Q: The target is a zinc ribbon domain protein from Clostridium: MEELKSKIEELKNSLSKIENEEYKECFNSVTSILEIMNEKIEELAVNQETLEENIKFMDDDLSNIQDELFEELSIDELNDIEDEYTEITCVHCHKPVFMEQSTLTNNDEIPCPYCNKNLKDN

The starting minibinder is: SSEEEREREFIRRELRRFAETHEPILRLDLLNARRDGGEEAIERVRRGFRRAAFRHVQRLLAQ

Computed backbone of the complex, before any changes:
Amino acid sequence: MEELKSKIEELKNSLSKIENEEYKECFNSVTSILEIMNEKIEELAVNQETLEENIKFMDDDLSNIQDELFEELSIDELNDIEDEYTEITCVHCHKPVFMEQSTLTNNDEIPCPYCNKNLKDN
Amino acid sequence: SSEEEREREFIRRELRRFAETHEPILRLDLLNARRDGGEEAIERVRRGFRRAAFRHVQRLLAQ
Repeated sequence: MEELKSKIEELKNSLSKIENEEYKECFNSVTSILEIMNEKIEELAVNQETLEENIKFMDDDLSNIQDELFEELSIDELNDIEDEYTEITCVHCHKPVFMEQSTLTNNDEIPCPYCNKNLKDN
Repeated sequence: SSEEEREREFIRRELRRFAETHEPILRLDLLNARRDGGEEAIERVRRGFRRAAFRHVQRLLAQ
């Protein structure tokens, strides 16, 4: 935040007035650590905003997909190689679950929508 | 006919159940698609989900 940057600059100005070199070097090191921490905080804040935006877009996409499922019932046409949906049988409740292959590959835990146990249990 | 109405009602009910049941997984699919592939990947998820839902219901009708 800008207040933290302002406080760090005030600290730097005060440190330039310290006459003891050992104290000055110590406080300069602390100030450098504070600057690094502030940079990481700003990075995390930007990442959080990006994540929140992606969640909002995902919610919109979800709503559109669910609405489209019922608007027109036509013959299902397979877009063969352009979808990567796969069927997994839950080892616990034996019901079929459908998802993107990449979701199955990239996630270690996927709760079964029927029994809530992990589909990827050994 | 009333048999056709019952079948259409069954199809709609099971499609709704499929969508509600798979919502958490669909959320993961969409999150990964937007992160990794953008709009093209999202469209693939849309098509795949619809195909899976109808195939699942068709299997239930065949039982």

A: All structures and binding outcomes here are computed predictions, not measurements.

Q: How does the binder fare with N to H at position 32 and F to W at position 49?

A: N32 hydrogen-bonds to target T103, and F49 rests against target I65, L69 and Y85. The mutant underperforms in silico, so the starting design stays. Its placement is uncertain, though tryptophan may be too bulky here.

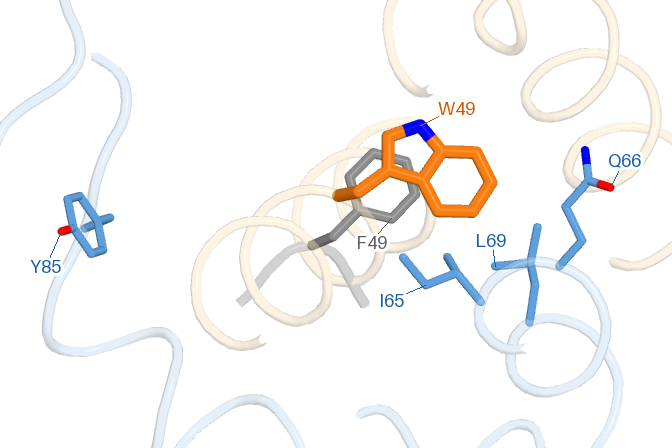
F49W beside target I65, L69 and Y85, with the old side chain gray, the new orange and the target blue. In every panel, a dashed line is a polar contact in that particular model; the discussion ignores those that don't recur across predictions.

Q: What about L to F at 26, R to Q at 44 and R to F at 51?

A: L26 touches target L62 and I65, while both arginines meet target D83, R51 through a salt bridge. The calculation disfavors this mutant, and it is dropped. No reliable pose emerges, but losing positive charge near D83 may hurt.

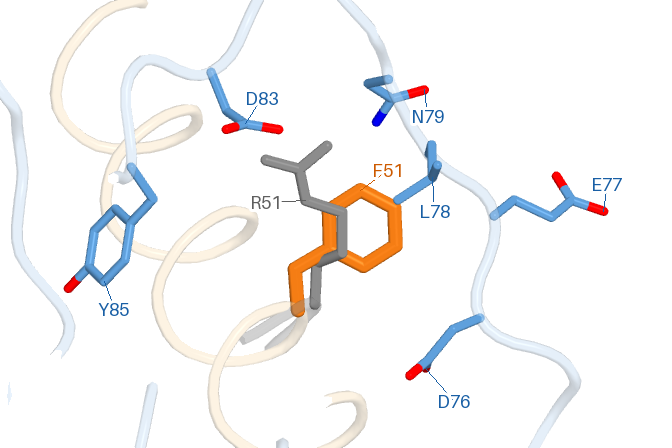
R51F overlaid on the earlier pose, near target L78 and D83.

Q: And R to K at 51 with F to W at 54?

A: R51 pairs with target D83, and F54 touches target L73. This mutant outperforms the start by a wide margin in silico, becoming the best design so far. K51 keeps the salt bridge, contacts target L78 and I81, and hydrogen-bonds to I81's backbone. W54 spreads across target F70 to L73 and L78, bonding to L69's backbone. Its larger ring and NH donor probably help, though neither mutation is isolated.

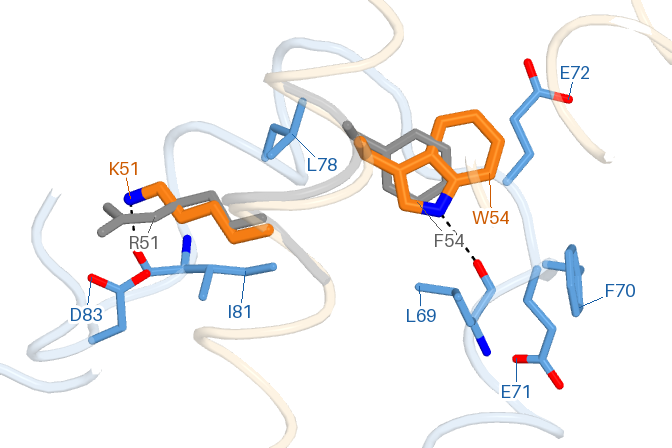
F54W and R51K among target L69 to E72, L78, I81 and D83.

Q: What follows from F to I at 18 and T to I at 21?

A: On helix 1, F18 meets target F98, and T21 meets target P113 and Y114. The calculation favors the pair, and both carry forward. The isoleucines keep the same partners, so contacts explain little; replacing threonine's hydroxyl may suit those rings.

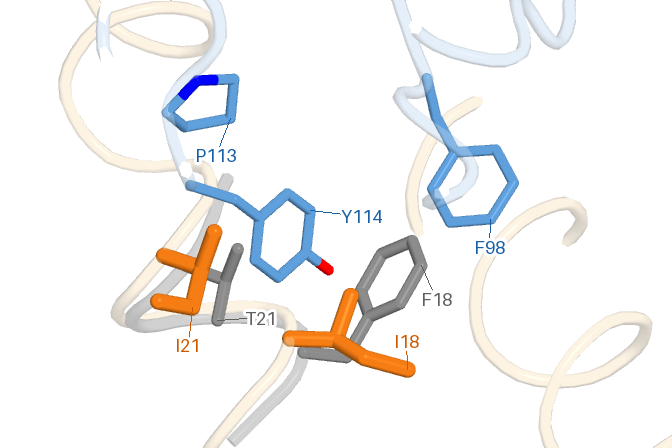
T21I and F18I beside target F98, P113 and Y114.

Q: How about N to T at 32 and R to Y at 34?

A: N32 now only grazes target T103 and N107; R34 touches target F57 and salt-bridges to D61. The mutant underperforms in silico and is discarded. T32 bonds to target N107, and Y34 to D61 and the backbone of F57 and M58. Lost contacts elsewhere, including binder D29's against target Y85, may offset these.

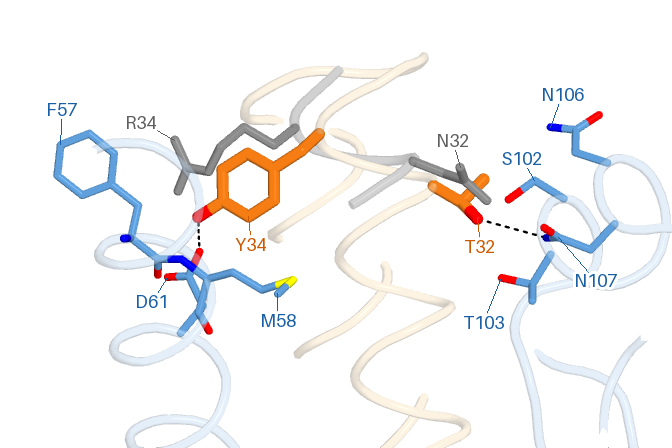
R34Y and N32T near target F57, M58, D61 and N107.

Q: Suppose we change I to F at 18, K to R at 51 and W to F at 54?

A: I18 touches target F98, K51 bonds to target I81 and D83, and W54 to target L69. These reversions are disfavored by the calculation and dropped. The salt bridge survives, but the backbone hydrogen bonds to I81 and L69 vanish, a plausible cost.

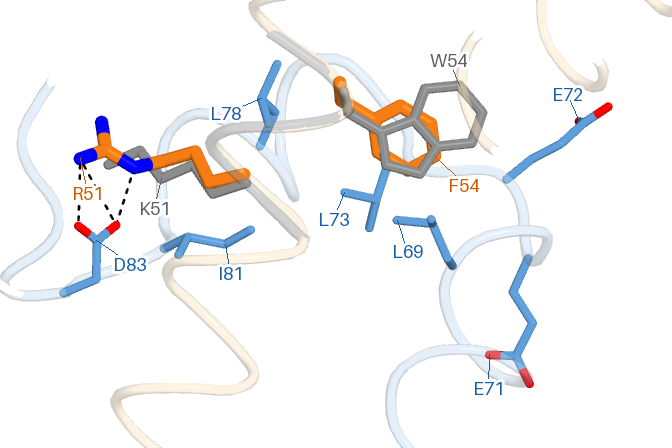
W54F and K51R near target L69, L73, I81 and D83.

Q: What of R to Y at 34, F to Y at 49 and K to S at 51?

A: R34 pairs with target D61, F49 lies against target I65, L69 and Y85, and K51 engages target L78, I81 and D83. The mutant outperforms in silico and becomes the best design so far. Y34 again bonds to F57, M58 and D61. Y49 keeps its neighbors, adds target F98 and hydrogen-bonds to target Q66, while S51 bonds to D83. Well-placed hydroxyls apparently can make up for lost salt bridges.

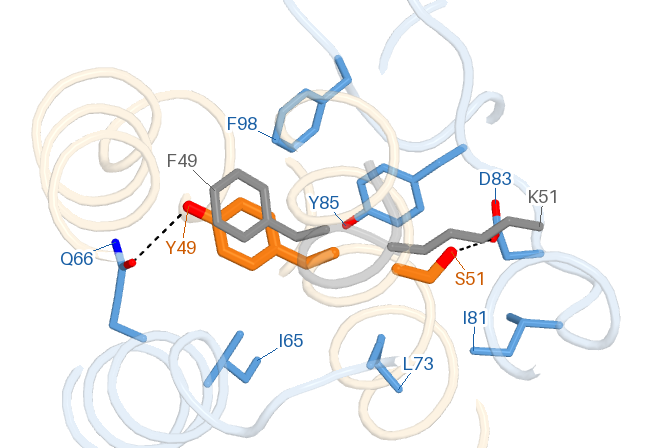
F49Y and K51S near target I65, Q66, D83 and Y85.

Q: And D to I at 29 with Y to H at 49?

A: D29 hydrogen-bonds to target Y85, T103 and E100's backbone; Y49 bonds to target Q66 amid hydrophobic residues. The calculation strongly disfavors this mutant, so neither mutation stays. The pose is unresolved, but isoleucine's side chain cannot hydrogen-bond, and histidine offers less nonpolar surface.

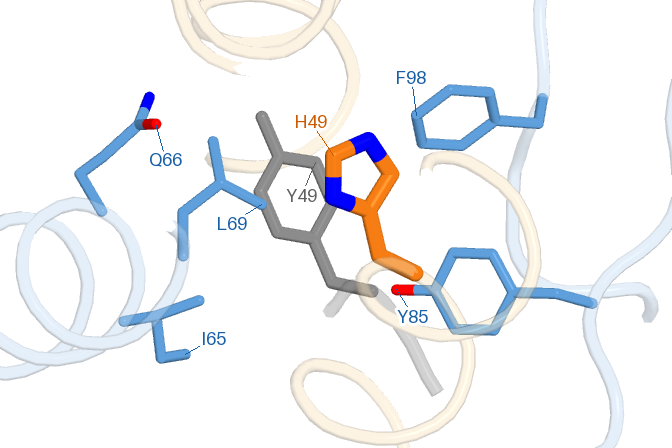
Y49H overlaid on the earlier pose, beside target I65, Q66 and Y85.

Q: What happens with H to N at 22 and G to A at 48?

A: H22 lies against target V97 and F98, bonding to F98's backbone; G48 skims target D83 and Y85. The mutant underperforms badly in silico and is dropped. With no dependable pose, losing the ring or crowding the glycine's space are only possible explanations.

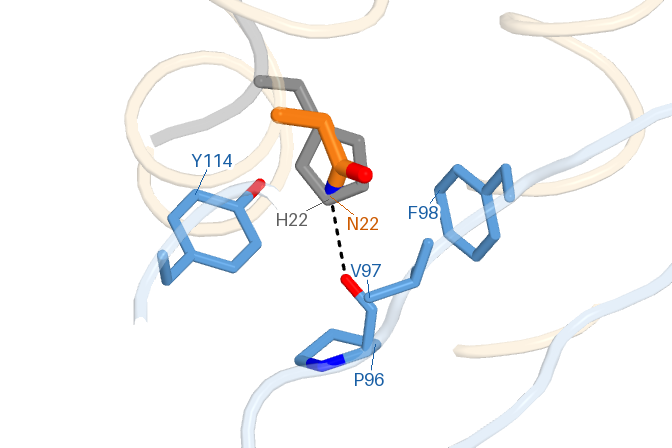
H22N beside target V97 and F98.

Q: How about A to V at 19 and A to M at 52?

A: A19's backbone bonds to target Q66, and A52 nestles against target Y85 and F98. This pair is heavily disfavored by the calculation and discarded. V19 touches target I65, Q66 and F70 but loses the bond, and M52 loses Y85. Larger side chains may push the helices away from the target.

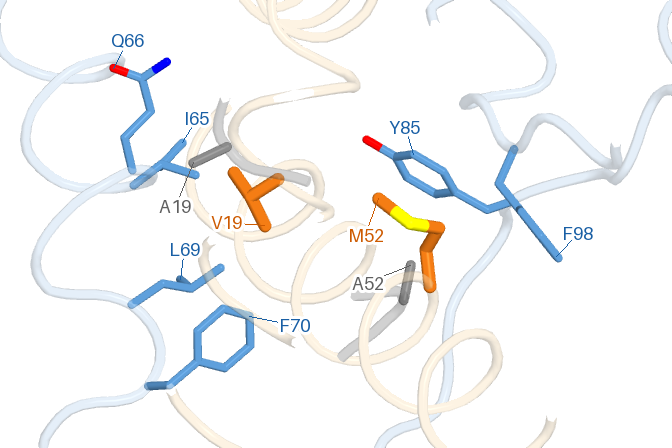
A19V and A52M near target Q66, F70, Y85 and F98.

Q: And A to L at 19, A to L at 52 and H to Y at 56?

A: The alanines meet target Q66, Y85 and F98, while H56 brushes target P96. In silico the mutant underperforms greatly and is set aside. Its position is uncertain, but crowding at the alanine sites would fit again.

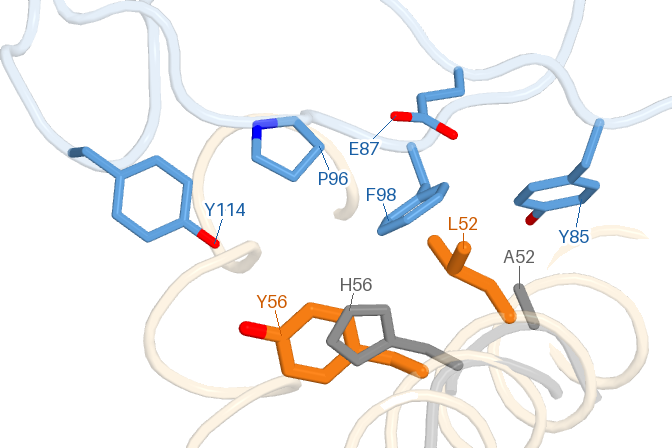
A52L and H56Y near target Y85, P96 and F98.

Q: What about L to A at 15 and E to P at 23?

A: L15 covers target L69 and F70, and E23 touches target L62. The calculation disfavors this sharply, so both are dropped. No trustworthy pose results; alanine probably sacrifices hydrophobic contact, and proline may kink helix 1.

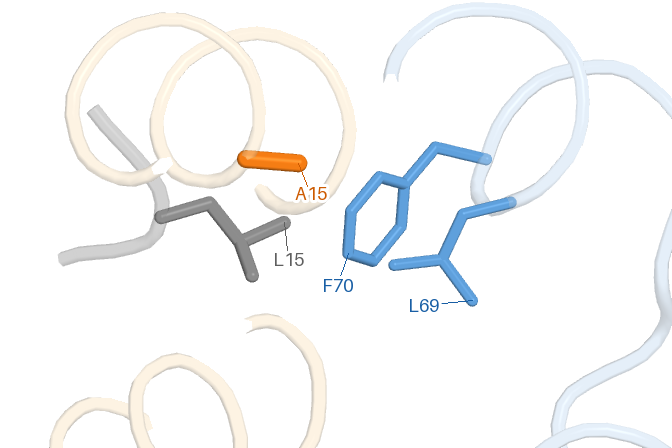
L15A beside target L69 and F70.

Q: What comes of I to N at 18 and Y to K at 49?

A: Both touch target F98, and Y49 also meets target I65, Q66, L69 and Y85. The mutant underperforms by far in silico and is not kept. N18 merely grazes target Y114, and K49 retains only I65. Amide and charged side chains seem ill suited to this greasy surface.

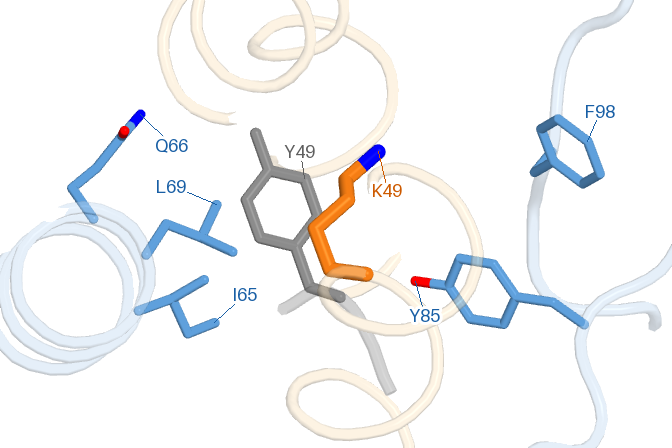
Y49K near target I65, Q66, L69, Y85 and F98.

Q: And H to R at 22 with A to L at 53?

A: H22 bonds to target F98's backbone, and A53 touches target L69. Strongly disfavored by the calculation, the pair is dropped. The pose is in doubt, but arginine may not mimic histidine's compact ring, and leucine may crowd L69.

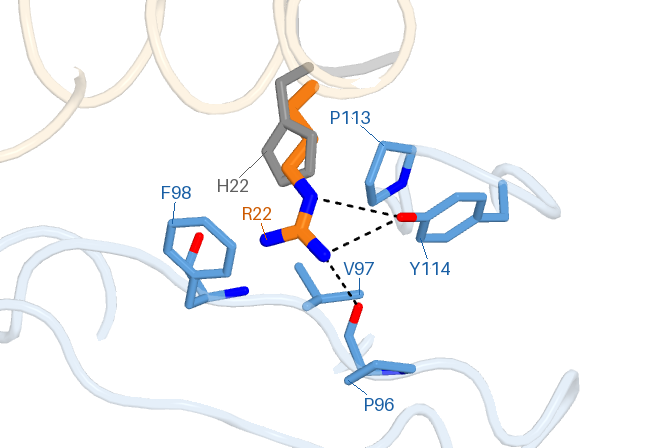
H22R beside target V97, F98 and P113.

Q: How do L to K at 31 and N to H at 32 fare?

A: L31 contacts target M58, and N32 bonds to target T103. The mutant underperforms severely in silico and is discarded. The binder sits differently, with K31 against target L78 and H32 lacking a steady partner. Losing the original contacts may unseat it.

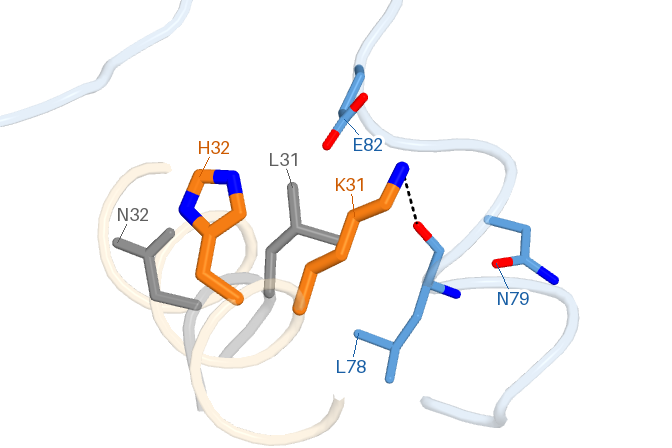
L31K and N32H near target L78, N79 and E82, with the old binder overlaid on the new pose.

Q: What about V to F at 45 and Q to I at 58?

A: V45 lightly touches target I65, Y85 and E100, and Q58 skims target I75 and L78. The calculation disfavors this markedly, and neither is kept. No convincing pose explains why, though phenylalanine may not fit.

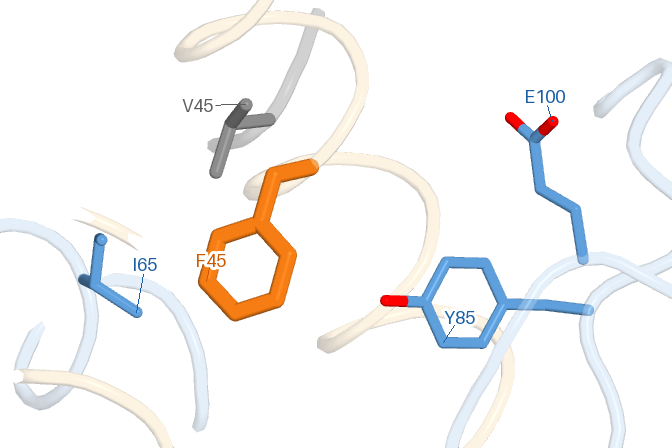
V45F near target I65, Y85 and E100.

Q: And R to F at 16 with R to E at 55?

A: R16 brushes target F70, and R55 salt-bridges to target D83. This mutant underperforms substantially in silico and is dropped. Its placement is unreliable, but glutamate would likely repel D83.

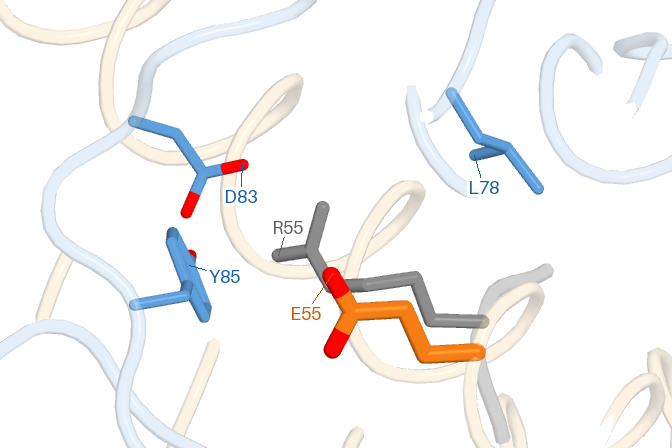
R55E overlaid on the earlier pose, near target D83.

Q: Which design is best overall?

A: The one with I18, I21, Y34, Y49, S51 and W54, which far outperforms the start in silico: SSEEEREREFIRRELRRIAEIHEPILRLDLLNAYRDGGEEAIERVRRGYRSAAWRHVQRLLAQ

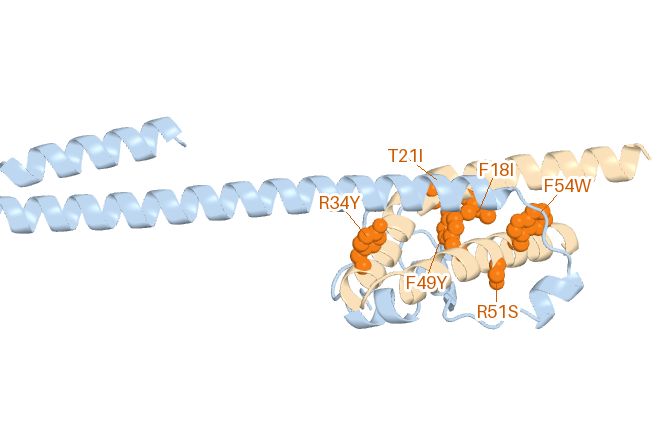
The final complex, target pale blue and binder pale orange, with changed side chains as orange spheres.

Q: What does this target want from a binder?

A: The predictions favor hydrophobic side chains at binder positions 15, 26 and 30 against the target's L62 to F70 stretch, and at 18, 21 and 25 around target F98 and P113. They favor rings that also hydrogen-bond: H22 to target F98's backbone, Y34 to D61, Y49 to Q66 and W54 to L69's backbone. Binder D29 and N32 supply polar bonds to target T103, while target D83 suits a donor at 51 and a positive charge at 55.

The calculation disfavors mutants that enlarge binder positions 19, 45, 48, 52 or 53, put tryptophan, histidine or lysine at 49, insert proline into helix 1, or add negative charge near target D83. Because mutations came in groups, each individual preference remains an inference.